# Nanobody replacements against a bacterial glutathione peroxidase

The target, a bacterial glutathione peroxidase: MTDMNAQNETQARSQATHPELPDRLSIDPRSPHHVAAVFERDVGIRFNGKERHDVEEYCISEGWIKVPAGKTLDRKGQPLLLKLKGAVEPFYRD

The starting nanobody, numbered sequentially along its chain: QVQLVESGGGMVQPGGSLRLSCAASGFTFGYYSMSWVRRAPGKGPEWVSYISYLGSRTDYADSVKGRFTISRDNAKNTLYLQMNSLKPEDTALYYCARVVVRFGGREIDIWGQGTQVTVSS

Backbone model:
Amino acid sequence: MTDMNAQNETQARSQATHPELPDRLSIDPRSPHHVAAVFERDVGIRFNGKERHDVEEYCISEGWIKVPAGKTLDRKGQPLLLKLKGAVEPFYRD
Amino acid sequence: QVQLVESGGGMVQPGGSLRLSCAASGFTFGYYSMSWVRRAPGKGPEWVSYISYLGSRTDYADSVKGRFTISRDNAKNTLYLQMNSLKPEDTALYYCARVVVRFGGREIDIWGQGTQVTVSS
Repeated sequence: MTDMNAQNETQARSQATHPELPDRLSIDPRSPHHVAAVFERDVGIRFNGKERHDVEEYCISEGWIKVPAGKTLDRKGQPLLLKLKGAVEPFYRD
Repeated sequence: QVQLVESGGGMVQPGGSLRLSCAASGFTFGYYSMSWVRRAPGKGPEWVSYISYLGSRTDYADSVKGRFTISRDNAKNTLYLQMNSLKPEDTALYYCARVVVRFGGREIDIWGQGTQVTVSS
């Protein structure tokens, strides 16, 4: 059995061979900005230099992230999202 | 109306097998990754296994690797856990859990009520 906790070689190799992180990316599989292959690995987001864990979508070129507005839902029953402007840096963690 | 209902638990002797099922309703099942989580008597929750929303990736806790197999049938809105070579340590309440894959990790947002698995001689 492979010791997954000790596979640093796999982690480095995955970063080298993974698709370039898109300019815009959503966690929502229904979004046209969802790229399933990217989410086969752990992707983190730094926003204004600090990692955030509540990001639902980002855009690097336009400089924003979308995060939930608490538990508030929109007219279609989906979480209401706030757009926060700032510097966005996605990265592969593993 | 979102609901996860586990079944297939029971009593079995060490070395035996069980297959757990989880019926999902009230949401589009194929859009969500899924996990099995268990809670042994007197202990906190322990993650057991994960399957991505299309089934292309599976992960297992070291304690069950090689003995348990997670699978899903998106056409039937059902998640499965095949448990082989069961040990007394596997005795627990097994929960089906809906997973949202997020930046920075995986988050469980909905749990079922669980199905009891008891492994004893």

All structures and outcomes here come from computational prediction, not from laboratory measurement.

## Round 1: Phe103→His

Problem: Is Phe103→His in the binder's CDR3 likely to reinforce the interaction?

Solution: No, it is predicted to undermine it severely. Phe103 sits among the target's Leu25, Ile27, Phe39, Val43, Ile45, Val55 and Tyr58, whereas the histidine variant has no reliable pose. A smaller, more polar ring probably suits this hydrophobic patch poorly. The starting design remains the running best.

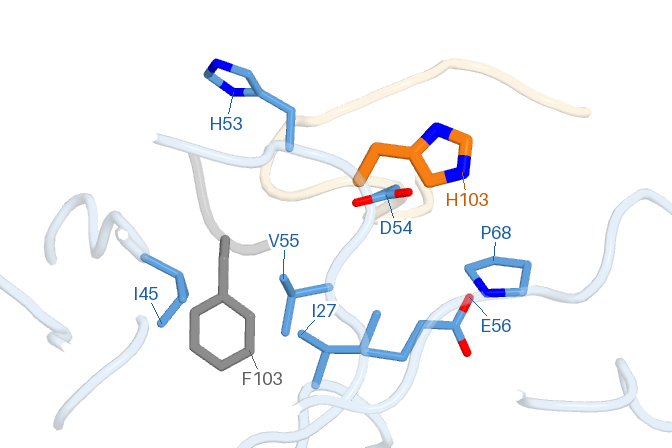
Phe103→His overlaid on the earlier pose, with the old side chain gray, the new one orange and target residues, including Ile27, Ile45 and Val55, blue. These views use one predicted model apiece and draw its polar contacts as dashes; some don't hold up in repeat predictions, and the text doesn't count them.

## Round 2: Tyr31→Asp and Phe103→Lys

Problem: Is the version with Tyr31→Asp and Phe103→Lys a better binder than the running best?

Solution: No, it is predicted to be far poorer and is dropped. Tyr31 in CDR1 rests against target Pro29 and Arg30, but the variant cannot be placed with confidence. Burying a charged lysine in the hydrophobic patch is a plausible cost, although neither replacement is isolated.

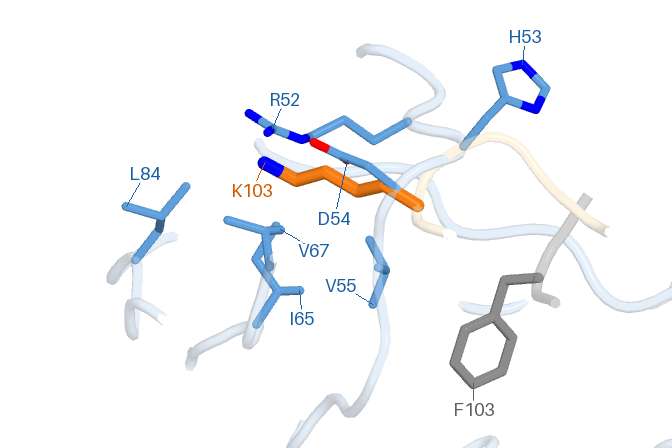
Phe103→Lys overlaid on the earlier pose, with target Asp54, Val55 and Val67.

## Round 3: Arg57→Leu and Phe103→Met

Problem: What do Arg57→Leu and Phe103→Met do to the strength of the complex?

Solution: They are predicted to weaken it and are not kept. The pose becomes uncertain. Arg57 in CDR2 hydrogen-bonds to the backbone of target Glu40, which a leucine side chain cannot do. Methionine is hydrophobic but lacks the flat ring of Phe103, so either loss could matter.

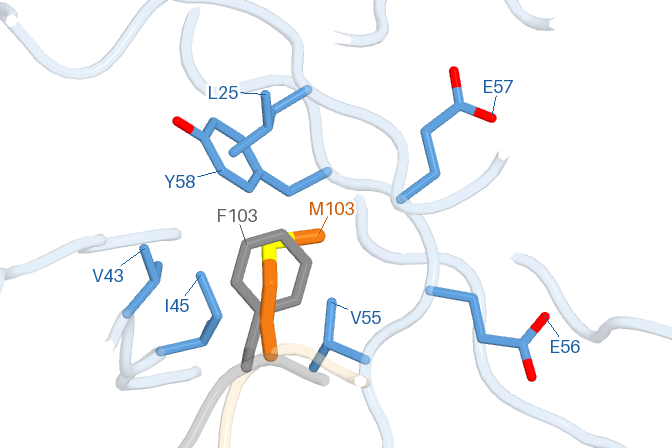
Phe103→Met with target Leu25, Val43, Ile45 and Tyr58.

## Round 4: Tyr53→Asn and Phe103→Thr

Problem: Would the variant with Tyr53→Asn and Phe103→Thr bind less well than the running best?

Solution: Yes, far less well by prediction, so the running best stands. Tyr53 in CDR2 lies against target Pro29 and Ala36 and hydrogen-bonds to His34. The variant finds no dependable pose, perhaps because small polar side chains cannot fill the space left by the rings.

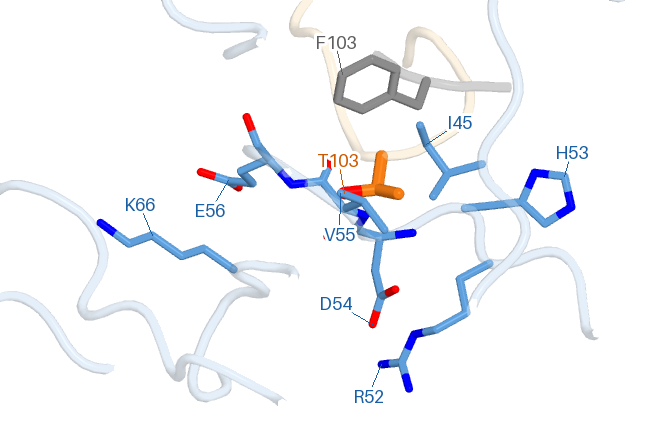
Phe103→Thr overlaid on the earlier pose, with target Ile45, Val55 and Glu56.

## Round 5: Val101→Met and Arg102→Ile

Problem: Do Val101→Met and Arg102→Ile in CDR3 make a better or a worse binder?

Solution: A worse one, as computed, and it is set aside. Val101 contacts target Phe39, while Arg102 leans on target Ile27 and forms a salt bridge with Glu56. Isoleucine cannot pair with that charge and methionine may crowd its neighbours, but the new pose is too uncertain to separate these effects.

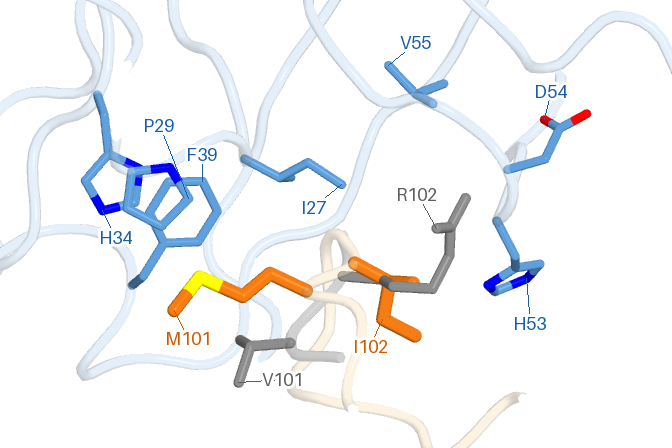
Val101→Met and Arg102→Ile with target Ile27, Pro29 and Phe39.

## Round 6: Leu54→Thr and Val100→Ile

Problem: True or false: Leu54→Thr with Val100→Ile makes a weaker binder.

Solution: False; predicted binding barely shifts, and the running best is unchanged. Neither Leu54 in CDR2 nor Val100 in CDR3 has a consistent target partner. Thr54 only grazes target Glu40 and Ile100 still makes no lasting contact, which fits the small effect.

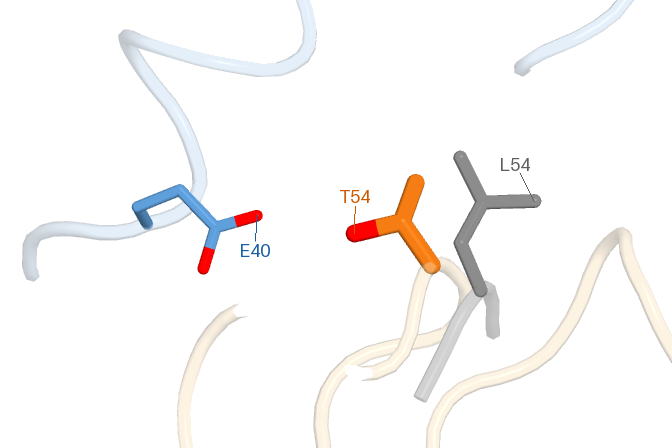
Leu54→Thr with target Glu40.

## Round 7: Asp59→Asn and Phe103→Glu

Problem: Are Asp59→Asn and Phe103→Glu likely to reinforce the interaction?

Solution: No, they are expected to undermine it greatly and are discarded. No trustworthy pose emerges. Asp59 in CDR2 has no stable target contact to lose, so the likelier cause is glutamate's charge at a position surrounded by hydrophobic target side chains.

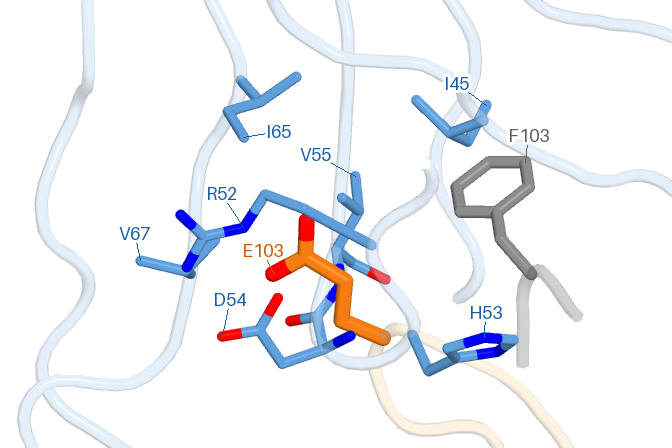
Phe103→Glu overlaid on the earlier pose, with target Ile45, Asp54 and Val55.

## Round 8: Tyr31→Asp and Val100→Ile

Problem: Is the version with Tyr31→Asp and Val100→Ile a better binder than the running best?

Solution: Yes, it is predicted to be better and becomes the running best. Where Tyr31 rests on target Pro29 and Arg30, Asp31 only brushes Pro29, and Ile100 lightly touches target Ile27 and Pro29.

Contacts also shift in CDR2. Binder Ser52 now meets target Glu40, and binder Tyr53 gains contact with target Phe39 and a backbone hydrogen bond to Glu40, while binder Arg57 loses its bond to that glutamate's backbone. The pair may let CDR2 settle against the target helix, but neither replacement can take the credit alone.

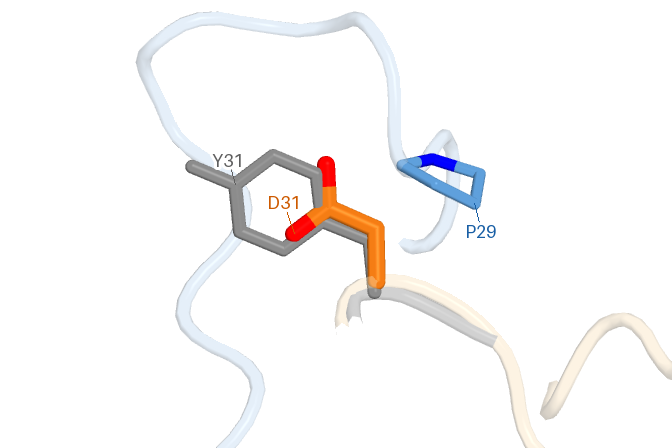
Tyr31→Asp with target Pro29, the old binder overlaid on the new pose.

## Round 9: Asp31→Ala and Phe103→Tyr

Problem: What do Asp31→Ala and Phe103→Tyr do to the strength of the complex?

Solution: They weaken it sharply in the prediction and are not carried forward. The variant has no convincing placement. Since Asp31 scarcely reaches target Pro29, suspicion falls on Tyr103, whose added hydroxyl may find neither room nor a partner in the hydrophobic patch.

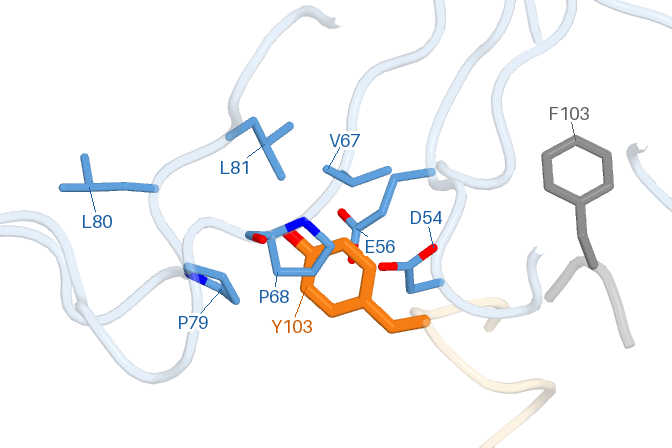
Phe103→Tyr overlaid on the earlier pose, with target Asp54, Glu56 and Pro68.

## Round 10: Leu54→Trp

Problem: Would the Leu54→Trp variant bind less well than the running best?

Solution: Yes, it is modelled as binding less well, so leucine stays. In the running best, Leu54 lies against target Glu40 and makes a backbone hydrogen bond to it. Trp54 also touches and hydrogen-bonds to Glu40 and reaches target Ala36.

Elsewhere, binder Asp31 gains a salt bridge with target Arg30, but binder Ser52 loses its hydrogen bond and packing with Glu40, and binder Tyr53 trades target Phe39 for Pro29. The bulky ring may displace CDR2, costing more than the new contacts return.

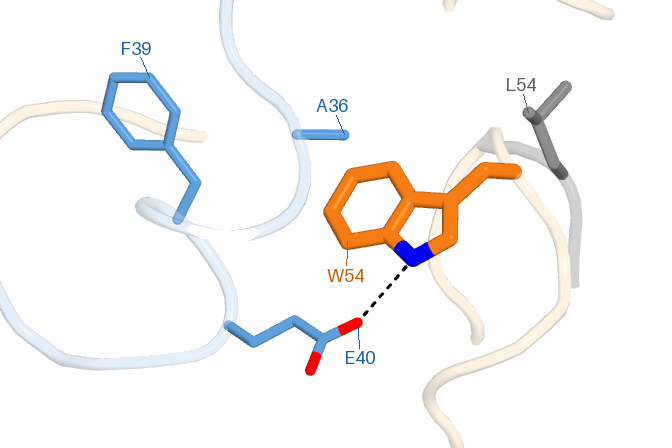
Leu54→Trp with target Ala36, Phe39 and Glu40, the old binder overlaid on the new pose.

## Round 11: Leu54→Arg and Arg57→Thr

Problem: Do Leu54→Arg and Arg57→Thr make a better or a worse binder?

Solution: A worse one by prediction, leaving the running best in place. The pair removes the leucine beside target Glu40 and the salt bridge that Arg57 now makes with target Asp42. Arg54 might seem suited to these acidic neighbours, but no reliable pose supports such a pairing.

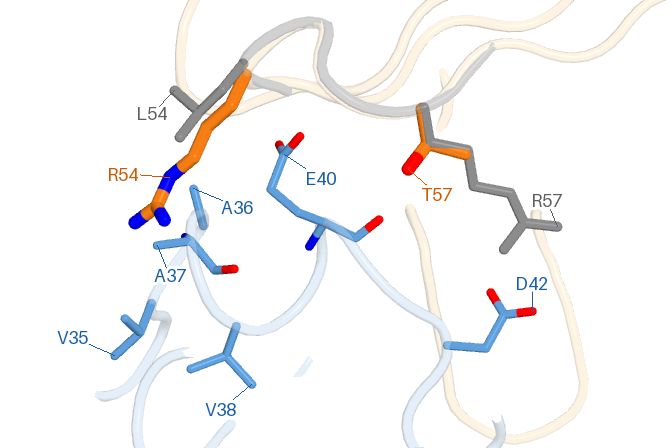
Leu54→Arg and Arg57→Thr overlaid on the earlier pose, with target Ala36, Glu40 and Asp42.

## Round 12: Tyr53→Leu

Problem: True or false: Tyr53→Leu makes a weaker binder.

Solution: False; predicted binding becomes far stronger, and this is the new running best. Leu53 keeps tyrosine's contacts with target Ala36 and Phe39 and its backbone hydrogen bond to Glu40, while giving up the packing and hydrogen bond with target His34. The contacts alone do not explain the gain, though a compact hydrophobic side chain may fit the helix more comfortably.

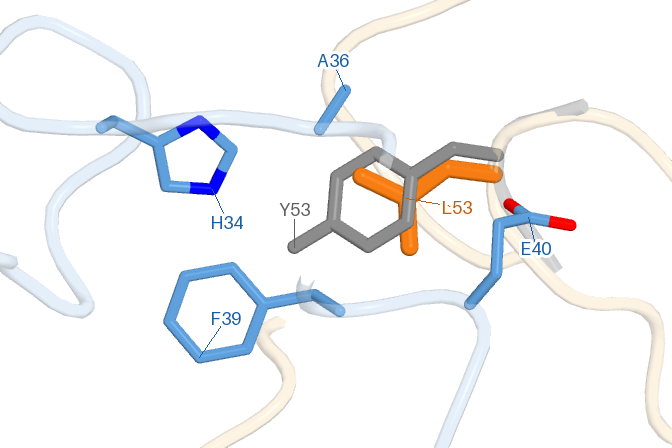
Tyr53→Leu with target His34, Ala36, Phe39 and Glu40.

## Round 13: Leu54→His and Phe103→Trp

Problem: Are Leu54→His and Phe103→Trp likely to reinforce the interaction?

Solution: No, they are computed to undermine it badly, and both are dropped. The binder's placement becomes doubtful. Histidine puts a polar ring where Leu54 meets target Ala37 and Glu40, and tryptophan may be too large for the space Phe103 fills. Either could be responsible.

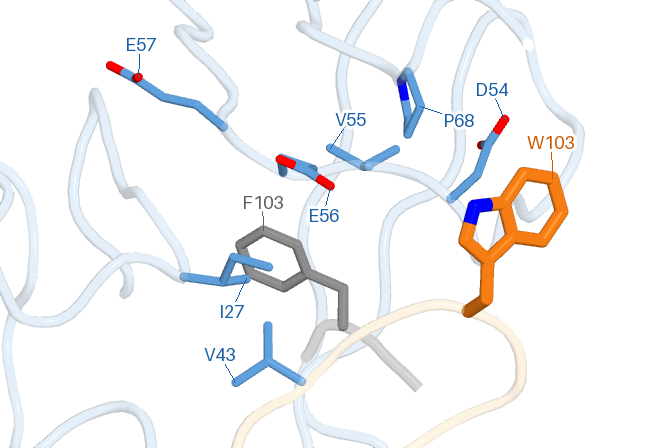
Phe103→Trp overlaid on the earlier pose, with target Ile27, Val43 and Val55.

## Round 14: Ser33→Ala and Gly55→Asn

Problem: Is the version with Ser33→Ala and Gly55→Asn a better binder than the running best?

Solution: Yes, it is predicted to be better, and both replacements are carried forward. Position 33 in CDR1 has no persistent target contact before or after, and position 55 in CDR2 only skims target Glu40 either way. Neighbouring Leu54 gains contact with target Ala36, suggesting an indirect effect on loop shape from one replacement or both.

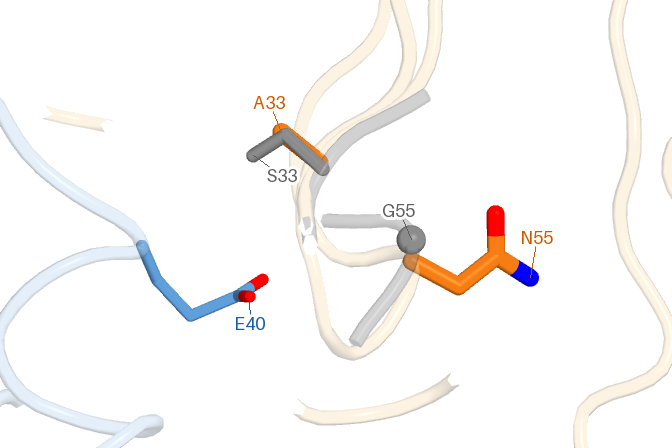
Ser33→Ala and Gly55→Asn with target Glu40.

## Round 15: Val101→Leu and Phe103→Arg

Problem: What do Val101→Leu and Phe103→Arg do to the strength of the complex?

Solution: They are expected to weaken it greatly, so the running best holds. Val101 and Phe103 both touch target Phe39, whereas the variant lacks a credible pose. Arginine's charge probably suits the hydrophobic patch poorly, and leucine's extra bulk may contribute.

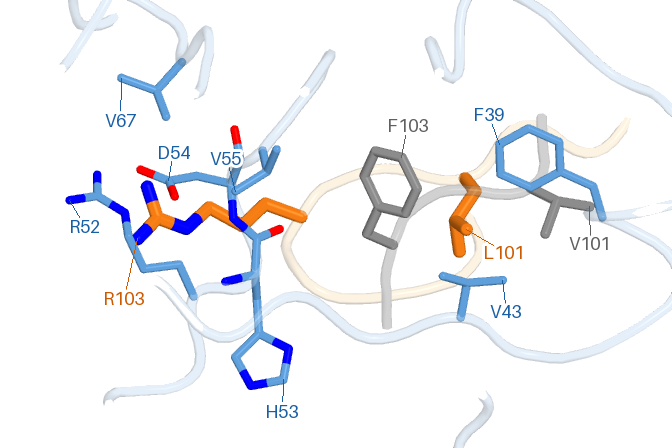
Val101→Leu and Phe103→Arg overlaid on the earlier pose, with target Phe39, Val43 and Val55.

## Round 16: Leu53→Ser and Leu54→Thr

Problem: Would the variant with Leu53→Ser and Leu54→Thr bind less well than the running best?

Solution: Yes, far less well as modelled, and the leucines stay. Together they cover target Ala36, Ala37, Phe39 and Glu40. Smaller polar side chains probably leave this helix poorly covered, and the pose becomes unreliable. Thr54 is tolerated in round 6, which hints at Ser53, but Leu54 has no regular contacts to lose in that design.

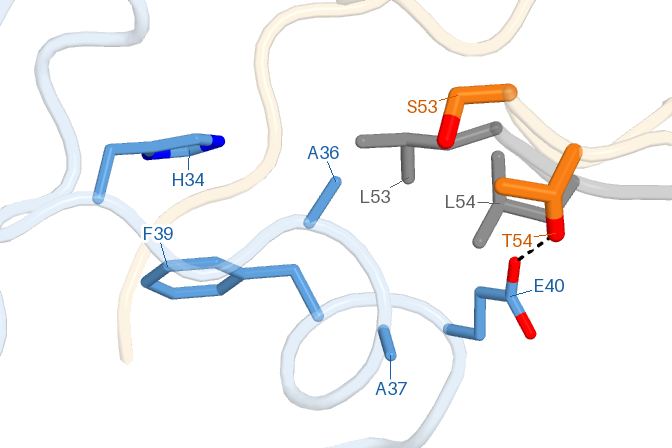
Leu53→Ser and Leu54→Thr with target Ala36, Ala37, Phe39 and Glu40.

## Round 17: Tyr32→Leu and Gly104→Arg

Problem: Do Tyr32→Leu and Gly104→Arg make a better or a worse binder?

Solution: A far worse one by prediction, and it is not kept. Leu32 in CDR1 preserves tyrosine's contact with target Pro29. In CDR3, Arg104 reaches target His53 but lacks glycine's backbone-to-backbone hydrogen bond with target Val43. That loss may outweigh a new salt bridge from binder Arg57 to target Asp42 and a new backbone hydrogen bond from binder Phe103 to target Arg93.

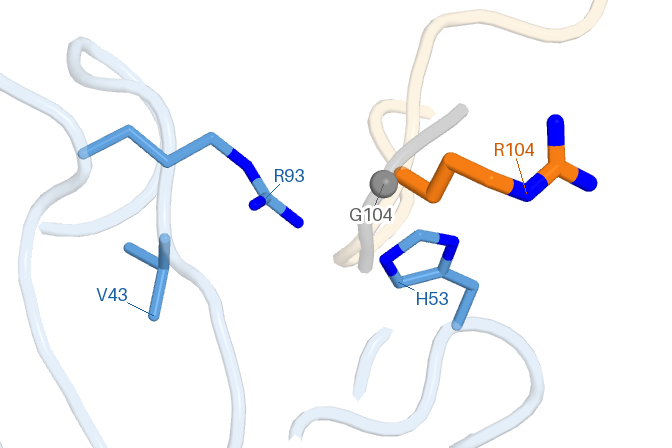
Gly104→Arg with target Val43, His53 and Arg93.

## Round 18: Ser52→Arg and Arg102→Trp

Problem: True or false: Ser52→Arg with Arg102→Trp makes a weaker binder.

Solution: True; predicted binding is far weaker, and the running best stands. No clear pose results. Ser52 sits against target Glu40 and hydrogen-bonds to it, in a space that may be too tight for arginine. Trp102, meanwhile, cannot reproduce the salt bridge to target Glu56.

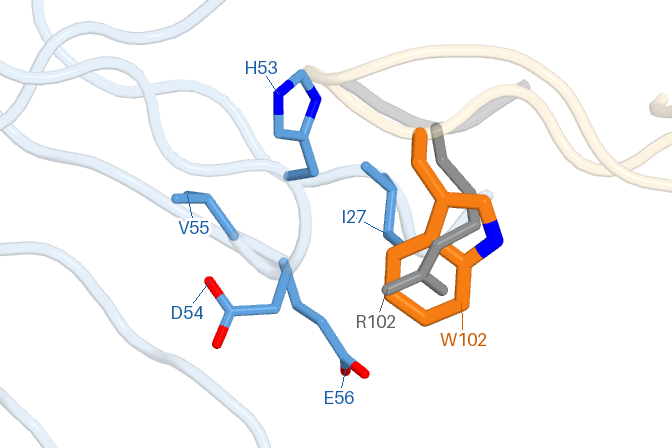
Arg102→Trp with target Ile27, Val55 and Glu56.

## What this target wants from a binder

The overall best design, from round 14: QVQLVESGGGMVQPGGSLRLSCAASGFTFGDYAMSWVRRAPGKGPEWVSYISLLNSRTDYADSVKGRFTISRDNAKNTLYLQMNSLKPEDTALYYCARVIVRFGGREIDIWGQGTQVTVSS

It carries Tyr31→Asp, Ser33→Ala, Tyr53→Leu, Gly55→Asn and Val100→Ile. Its interface is confidently modelled, and it is predicted to bind far better than the starting design.

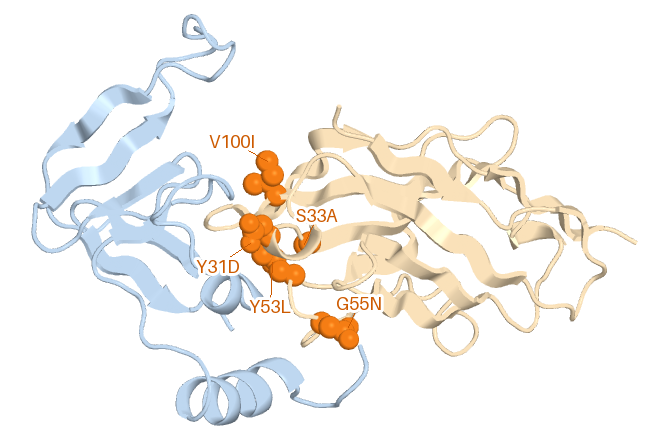
The final complex, with the target pale blue, the binder pale orange and side chains that differ from the start as orange spheres.

In CDR3, the predictions favor phenylalanine at 103 to fill the hydrophobic patch around target Val43, Ile45 and Tyr58. Beside it they favor Val101 against target Phe39, positively charged Arg102 paired with target Glu56, and Gly104 bonded to the backbone of target Val43, although these neighbours change only in paired replacements.

In CDR2, they favor medium-sized hydrophobic side chains against the target helix, with leucine preferred to tyrosine at 53 and to tryptophan at 54. Small, polar Ser52 and Ser56 hydrogen-bond to target Glu40. Binder Arg57, now paired with target Asp94, and binder Tyr32, resting on target Pro29, complete the interface.

The predictions argue against replacing Phe103: every variant that does so fares worse, though only histidine is tried alone. They also disfavor making both CDR2 leucines small and polar, and adding bulk that gains new contacts at the expense of existing hydrogen bonds to target Glu40 or Val43.